The target was the uncharacterized protein AF_1724 from Archaeoglobus fulgidus.

Target sequence: MEEKFRNCILGLAVGDALGMPVEGLSIENIRQLYGEVRDFLPSPYGDLNAGEWTDDTEQMVVLAESILETVYFDPENFAERLKRWFLETNSRRIGPSSTKAISNLMRGVHWTRAGVFSDTCGAAMRVAPIGLVYHFSLNLVERYAEISARVTHTGTAAIGGAVAVAVAIACNVLDFSDEEMLEEVLRRVEAYDNLLAEKIRYANEISDRDVEYAVEKLGNSISSLDVVPMAFYSYFAGKDFEESLIKAVNAGGDADSIAAICGAIKGAKGFAIPERWLEGLKDREFLEELATKLYELHMRIVKLT

Starting nanobody binder, numbered sequentially along the chain: QVQLQESGGGLVQAGGSLRLSCAASGYIDESEAMGWYRQAPGKEREFVAAIVSHGDTYYADSVKGRFTISRDNAKNTVYLQMNSLKPEDTAVYYCAAMYDEGYTYTEYWGQGTQVTVSS

A model of the two together, with the target as the first chain:
Amino acid sequence: MEEKFRNCILGLAVGDALGMPVEGLSIENIRQLYGEVRDFLPSPYGDLNAGEWTDDTEQMVVLAESILETVYFDPENFAERLKRWFLETNSRRIGPSSTKAISNLMRGVHWTRAGVFSDTCGAAMRVAPIGLVYHFSLNLVERYAEISARVTHTGTAAIGGAVAVAVAIACNVLDFSDEEMLEEVLRRVEAYDNLLAEKIRYANEISDRDVEYAVEKLGNSISSLDVVPMAFYSYFAGKDFEESLIKAVNAGGDADSIAAICGAIKGAKGFAIPERWLEGLKDREFLEELATKLYELHMRIVKLT
Amino acid sequence: QVQLQESGGGLVQAGGSLRLSCAASGYIDESEAMGWYRQAPGKEREFVAAIVSHGDTYYADSVKGRFTISRDNAKNTVYLQMNSLKPEDTAVYYCAAMYDEGYTYTEYWGQGTQVTVSS
């Protein structure tokens, strides 16, 4: 169990760092510039070094630290920590929906009203700690994922995407088969956004097709309607962690979010992360300690109930 | 358009105090946040303190209890009172103002003021 927590958190950061250099590029641009991305690269914009991650991992850390403080998910604590993070971070890669929602929080708008009507993937990309800590109850995982999304996003695909990712992680920690995990994900997601549920189902159905075909059918924009299905496609299409992450990164577009989510779900299943990626990852020891703390919190909660 | 001008930097002995000022022109009362950041040689710029539009204040852990941020809306000025200064506080201090302009989020930065804390 602890290994799955570790690989989920590290896998998210690895995916984020792998995808960071090719964010916004098409598959064709990636081929022309790099051939196939298989390892960490520095940002072509000069803002990040090889192995450095972005707001995806940073917001995941914010959510993790919130629940480590409050034990159970507290949206007021999370909203306060998001404001602090936004003021403190040197990241320049913060999504527009998250920026607007945090701006509302800074103006004193209550978290129940601060979220923006948007389907961008900012809620799904950070949700992993909820799926890890609360995996003992899929209904609680779903509820906390939804509430955590609503702090910044009110779009049905954004909320449904956060639910999909958190439930998939929880199912994988519980050793569900891919079929059992997908069934739980679809059953819950369809109550939020039917199109998202259909695209996640289709991601599984086309898992034998190449990445170019998958991007054509699912998309690679910053929308949860694209990112979340592409992350599920990449999860199903790869035989191991490495193959899934290479497929996710080389999808282009919002590649860091696609790969971060894929890495989280694949890591939660217990797939081993290539050591070369862990050796190159910024702040590896911090992320390992964070995962251990989340595992210890989970064990503490289960012991009390 | 917003322009920010810092003042109040200088040389001070450890344990001493300084007060930084940041005078703003333009739409200062419409900013989402105003704050102070610092950069020591060879290090990344780091957060020091901020005051958000509804009045809440935020501090980096390294300065909490020693530094105080405040705002004087009548003068369009943000202040940083720095007490119990340490050599580790030596840096260029930048004022920043942050605006939500609908489709973009715009940051305005001052030119910086040097603070040097001697042991």
């Amino acid at each position: 169990m602890e290994e799955k927590f570790r690989n989920c958190i590290l896998g998210l950061a690895v995916g984020d760092a792998l995808g960071m250099p090719v964010e916004g590029l098409s598959i064709e641009n990636i081929r022309q510039l790099y051939g196939e991305v298989r390892d960490f690269l520095p940002s072509p914009y000069g803002d990040l070094n090889a192995g450095e991650w972005t707001d995806d991992t940073e917001q995941m850390v914010v959510l993790a630290e919130s629940i480590l403080e409050t034990v159970y998910f507290d949206p007021e604590n999370f909203a306060e920590r998001l404001k602090r993070w936004f003021l403190e971070t040197n990241s320049r890669r913060i999504g527009p929906s998250s920026t607007k929602a945090i701006s509302n929080l800074m103006r004193g708008v209550h978290w129940t009203r601060a979220g923006v009507f948007s389907d961008t993937c900012g809620a799904a990309m950070r949700v992993a700690p909820i799926g890890l800590v609360y995996h003992f109850s899929l209904n609680l995982v779903e509820r906390y994922a939804e509430i955590s999304a609503r702090v910044t996003h009110t779009g049905t695909a954004a909320i449904g995407g956060a639910v999909a990712v958190a439930v998939a992680i929880a199912c994988n920690v519980l050793d569900f088969s891919d079929e059992e995990m997908l069934e739980e994900v679809l059953r819950r997601v369809e109550a939020y956004d039917n199109l998202l549920a259909e695209k996640i189902r289709y991601a599984n159905e086309i898992s034998d097709r190449d990445v170019e075909y998958a991007v054509e059918k699912l998309g690679n924009s910053i929308s949860s309607l694209d990112v979340v299905p592409m992350a599920f496609y990449s999860y199903f299409a790869g035989k191991d962690f490495e193959e899934s992450l290479i497929k996710a990164v080389n999808a282009g577009g919002d590649a860091d979010s696609i790969a971060a989510i894929c890495g989280a779900i694949k890591g939660a299943k217990g797939f081993a992360i290539p050591e070369r990626w862990l050796e190159g990852l910024k702040d590896r020891e911090f992320l390992e300690e964070l995962a251990t703390k989340l595992y210890e919190l989970h064990m503490r909660i289960v012991k009390l109930t | 358009q917003v322009q920010l001008q810092e003042s109040g930097g200088g040389l001070v002995q450890a344990g001493g105090s300084l007060r930084l000022s940041c005078a703003a022109s333009g739409y200062i009362d419409e900013s989402e946040a105003m704050g102070w950041y610092r950069q020591a040689p060879g290090k990344e710029r780091e957060f020091v303190a901020a005051i958000v539009s509804h009045g809440d204040t935020y501090y980096a852990d390294s300065v909490k209890g020693r530094f105080t941020i405040s705002r004087d809306n009548a003068k369009n000025t943000v202040y940083l009172q720095m007490n119990s200064l340490k050599p580790e506080d030596t840096a260029v201090y930048y004022c920043a103002a942050m605006y939500d302009e609908g489709y973009t989020y715009t940051e305005y930065w001052g030119q910086g003021t040097q603070v040097t804390v001697s042991s």

None of these binders was made or tested, so all structures and binding outcomes are computed predictions.

Step 1 introduced E32G into CDR1 of the starting design, which served as the initial template. Binder E32 had rested against target S103 and R107, hydrogen bonding to the serine and forming a salt bridge with the arginine. The predicted effect on binding was a large impairment. The variant could not be placed reliably on the target, possibly because glycine had no side chain to engage either residue, and the edit was dropped.

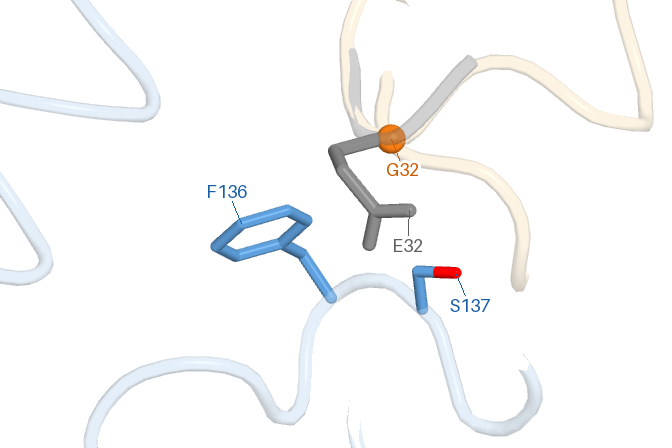
E32G with target F136 and S137, the template superposed on the variant, showing the old side chain in gray, the new residue in orange and target residues in blue. Each close-up shows one of several predicted models, with close polar atoms joined by dashes; the discussion ignores those that don't recur across predictions.

Step 2 made V52Y in CDR2, where the valine had lain against target M106. Binding of this variant was predicted to be far weaker than that of the template. No dependable binding arrangement emerged, and valine was kept. The space beside the target methionine was probably too small for an aromatic ring.

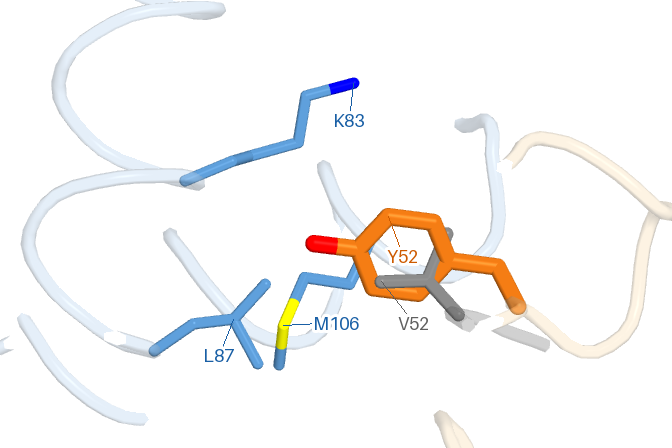
V52Y with target K83, L87 and M106.

Step 3 applied E32D, shortening the CDR1 side chain that engaged target S103 and R107. The calculations suggested much better binding. Binder D32 preserved the hydrogen bond and salt bridge and also touched target M106. With one fewer methylene group, aspartate may have allowed a closer fit while giving up less flexibility on binding. This variant became the template.

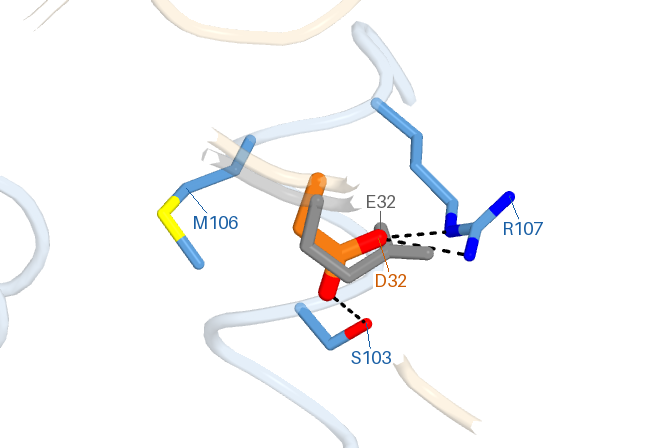
E32D with target S103, M106 and R107.

Step 4 made D56E in CDR2, where the aspartate had sat near the similarly charged target E80. Introducing this edit was expected to weaken binding greatly. The binder's placement was too uncertain to assign new contacts, although a longer acidic side chain could plausibly have increased the repulsion. The template kept D56.

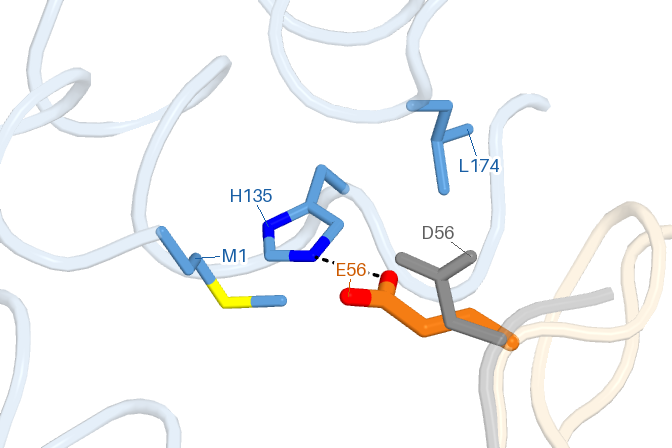
D56E with target M1, H135 and L174, the template superposed on the variant.

Step 5 introduced D100S in CDR3, replacing an aspartate that had formed a salt bridge with target K100. For this variant, predicted affinity held about steady. The serine hydrogen bonded to target S103, and binder Y103 gained contact with target P96 and K100. Meanwhile, binder D32, Y58 and M98 lost their packing against target R107, K83 and L87, respectively, and binder R45 approached the positive charge of target R92. Gains and losses apparently cancelled, and the edit was not adopted.

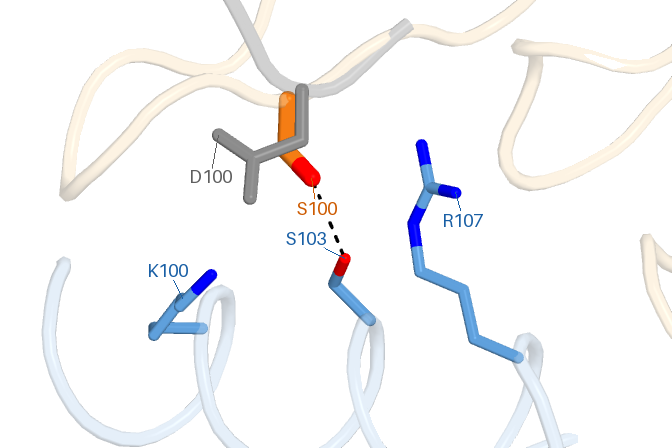
D100S with target K100, S103 and R107.

Step 6 tried D100T, again replacing the salt-bridge partner of target K100. The predicted effect was a large improvement in binding. The threonine nestled against target K100 and S103, and binder Y103 met target P96, S97 and K100. Binder D32 lost its packing against target R107 but kept the salt bridge. Because serine had removed the same charge without a net gain, the benefit likely came from the extra methyl group and branched shape of threonine. D100T joined E32D in the template.

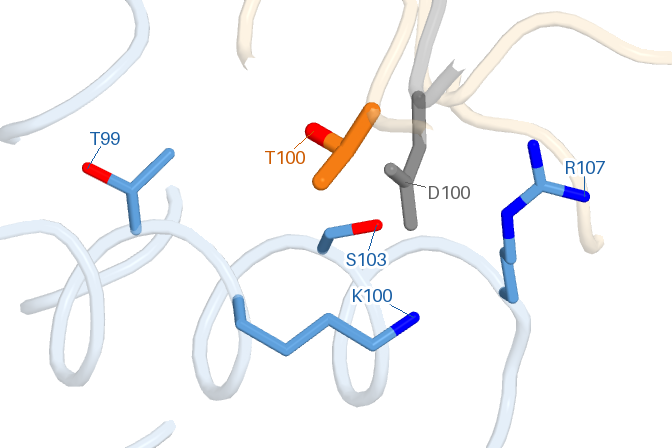
D100T with target T99, K100, S103 and R107.

Step 7 made D32F in CDR1. The aspartate had hydrogen bonded to target S103, touched M106 and paired with R107. This variant was predicted to bind far more weakly than the template. The phenylalanine found no lasting contact, and backbone hydrogen bonds were lost from binder E30 to target R107 and from binder S53 and H54 to target M106. New hydrogen bonds from binder H54 to target G108 and from binder T100 to target S103 and R107 did not compensate. A bulky nonpolar ring seemed poorly suited to this largely polar site, and D32 stayed.

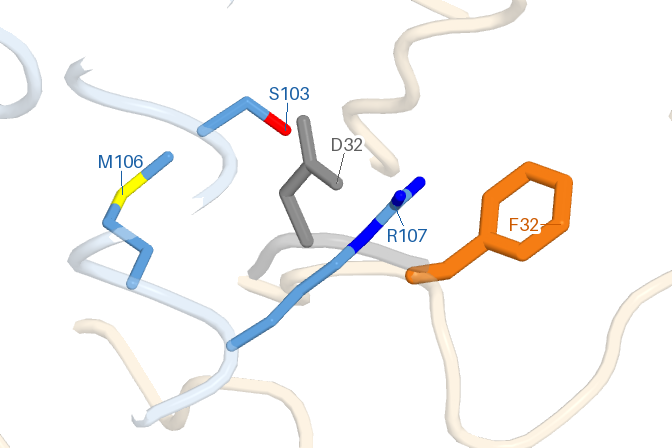
D32F with target S103, M106 and R107.

Step 8 combined S53Y and H54Y in CDR2. Both original residues had made backbone-to-backbone hydrogen bonds with target M106 and touched R107, and the histidine had also leaned on target M106 and G108. Modelling the pair suggested much poorer binding. The binder took up a different position, in which its Y53 had no consistent partner and its Y54 lay against target L138, L174 and F176. Two large rings may have crowded a loop that ran close to the target backbone, but their separate effects were unresolved. Neither edit was kept.

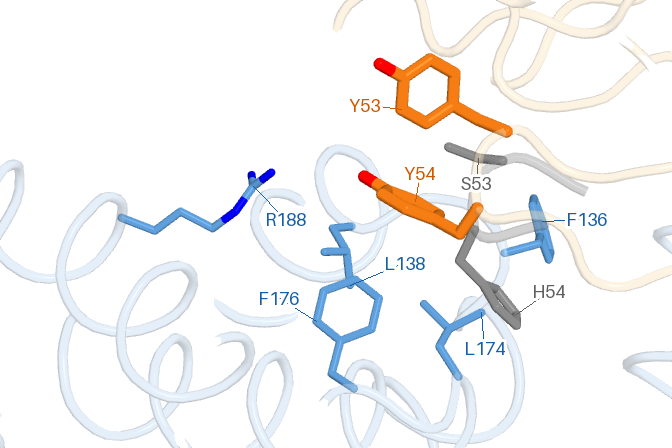
S53Y and H54Y with target F136, L138, L174, F176 and R188, the template superposed on the variant.

Step 9 introduced Y105W in CDR3, where the tyrosine had rested on target F86 and T99. With this edit in place, binding was expected to weaken sharply. The modelled binder relocated, setting the tryptophan among target V71, Y72, Y134, F136, L140 and I301. The larger ring probably did not fit the original site, and the hydrophobic contacts elsewhere were evidently no substitute. The template retained Y105.

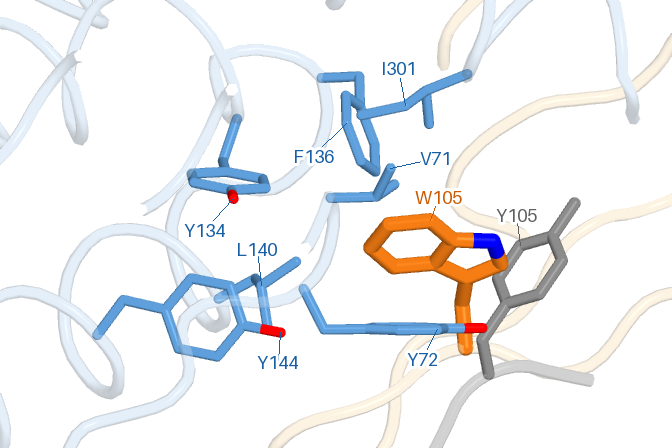
Y105W with target V71, Y72, Y134, F136, L140 and I301, the template superposed on the variant.

Step 10 paired V52T with H54G in CDR2. The valine had touched target M106, while the histidine had bonded to the M106 backbone and lain along target M106, R107 and G108. For this variant, predicted affinity improved. Binder T52 kept the methionine contact and added a hydrogen bond to its backbone, and binder G54 retained only the backbone bond. Binder D56 gained a salt bridge with target K83, whereas binder S53 lost its bond to target M106 and its packing against R107. A hydroxyl on a valine-sized side chain, a more pliable loop, or both may have helped. The two edits entered the template together, with neither credited alone.

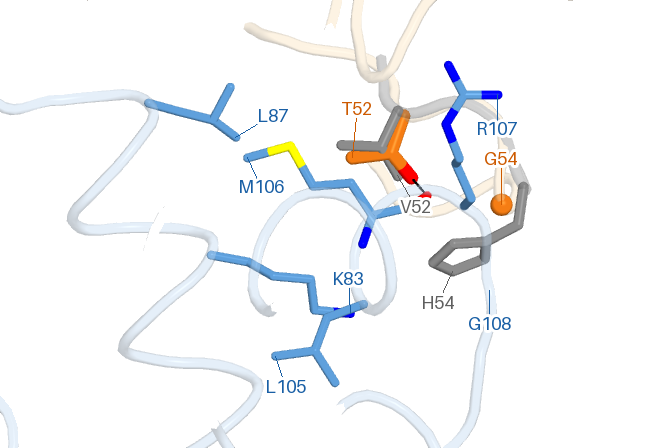
V52T and H54G with target K83, L87, L105, M106, R107 and G108.

Step 11 combined S53R and G54H in the same loop. The serine had only grazed target M106 and R107, and the glycine had held the backbone bond to M106. The predicted result was a large impairment of binding. The binder moved, with its R53 brushing target F136 and its H54 meeting target F136 and L174. Earlier templates had accommodated H54, so the long, charged arginine was the likelier cause, though it was not tried alone and those templates had lacked T52. Both edits were discarded.

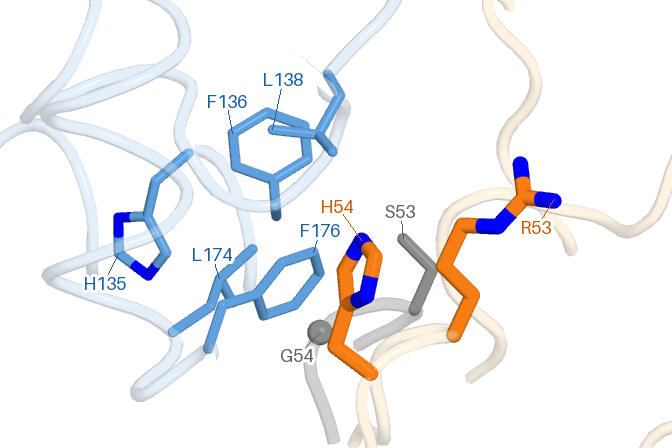
S53R and G54H with target H135, F136, L138, L174 and F176, the template superposed on the variant.

Step 12 made D32T in CDR1, where the aspartate still contacted target S103 and M106 and formed a salt bridge with R107. Binding of this variant was predicted to be on par with that of the template. The threonine stayed against target S103 and M106 and hydrogen bonded to R107 instead of S103. Binder R45 gained hydrogen bonds to target N90, binder E30 lost its backbone bond to target R107, and binder K64 came near the like charge of target R84. A short polar side chain thus appeared to matter more here than a negative charge. The template kept D32.

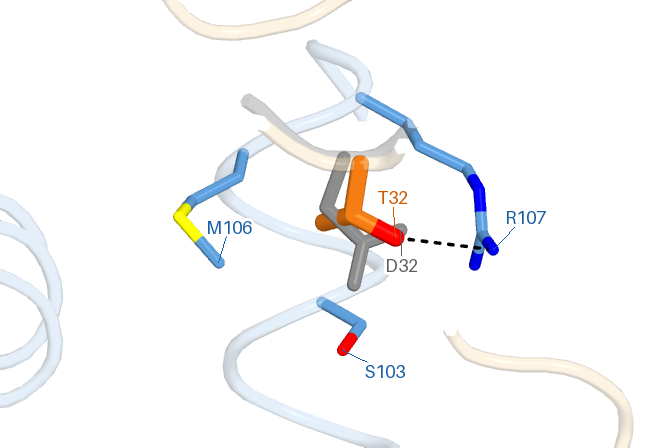
D32T with target S103, M106 and R107.

Step 13 introduced Y58W in CDR2. The tyrosine had hydrogen bonded to target E80 and K83 and lain across K83, R84 and L87. The calculations suggested essentially unchanged binding. Tryptophan covered the same helical surface without the hydrogen bonds. Binder M98 lost contact with target L87, and binder R45 and K64 drew near the positively charged target R92 and R84, respectively. Aromatic packing therefore seemed to be the main contribution of this position. The edit was not carried forward.

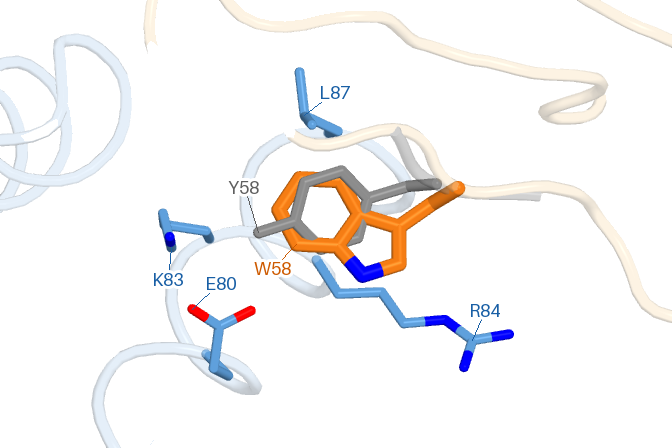
Y58W with target E80, K83, R84 and L87.

Step 14 made G54T in CDR2, replacing the glycine whose backbone had bonded to that of target M106. With this edit introduced, binding was expected to stay about the same. The threonine exchanged that bond for contact with target R107, and binder S53 replaced T52 as a hydrogen-bond partner of the target M106 backbone. The backbones of binder R45 and T100 gained bonds to target N90 and R107, respectively. Binder D56 lost both its salt bridge with target K83 and its unfavorable proximity to E80. The loop apparently traded one set of contacts for a comparable one, and G54 was retained.

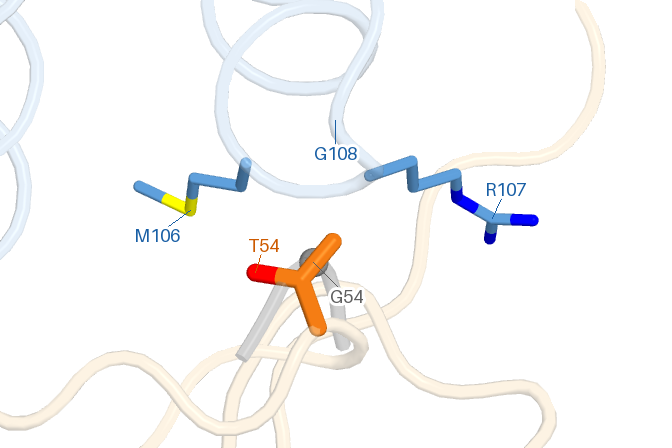
G54T with target M106, R107 and G108.

The best design overall was the template from step 10, carrying E32D, V52T, H54G and D100T. It was predicted to bind far better than the starting design, and its interface was modelled with confidence.

Final sequence: QVQLQESGGGLVQAGGSLRLSCAASGYIDESDAMGWYRQAPGKEREFVAAITSGGDTYYADSVKGRFTISRDNAKNTVYLQMNSLKPEDTAVYYCAAMYTEGYTYTEYWGQGTQVTVSS

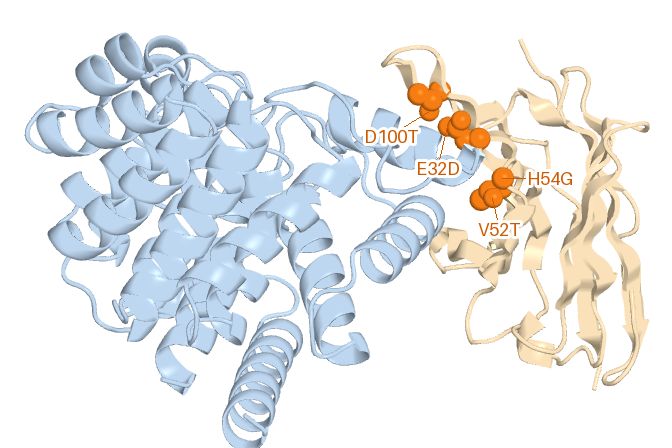
The whole final complex, with the target in pale blue, the binder in pale orange and the side chains that differ from the start as orange spheres.

Taken together, the predictions favored a binder that met the target's helical surface from K100 to R107 with compact side chains. Binder position 32 called for a short polar residue, aspartate or threonine, able to reach target S103, M106 and R107. At binder position 100, threonine fitted against target K100 and S103 was preferred to either serine or a salt-bridging aspartate. In CDR2, the favored combination was T52 with glycine or threonine at position 54, keeping the loop hydrogen bonded to the backbone of target M106.

Aromatic residues supplied much of the surrounding contact: tyrosine or tryptophan at binder position 58 over target K83, R84 and L87, and tyrosine at binder position 105 against target F86 and T99. Binder Y103 covered target P96, S97, K100 and V116, and binder Y37, F47, A50 and M98 surrounded target L87. Polar links ran from binder E44 to target N90 and from binder Y59 and D61 to target R84. Of these supporting positions only 58 and 105 were varied, so the preferences of the others remained unknown.

The predictions argued against glycine, phenylalanine or the longer glutamate at binder position 32, and against tyrosine at 52, glutamate at 56, tryptophan at 105 and bulky residues at 53 and 54 together. Overall, they favored a close fit by small polar side chains over added bulk.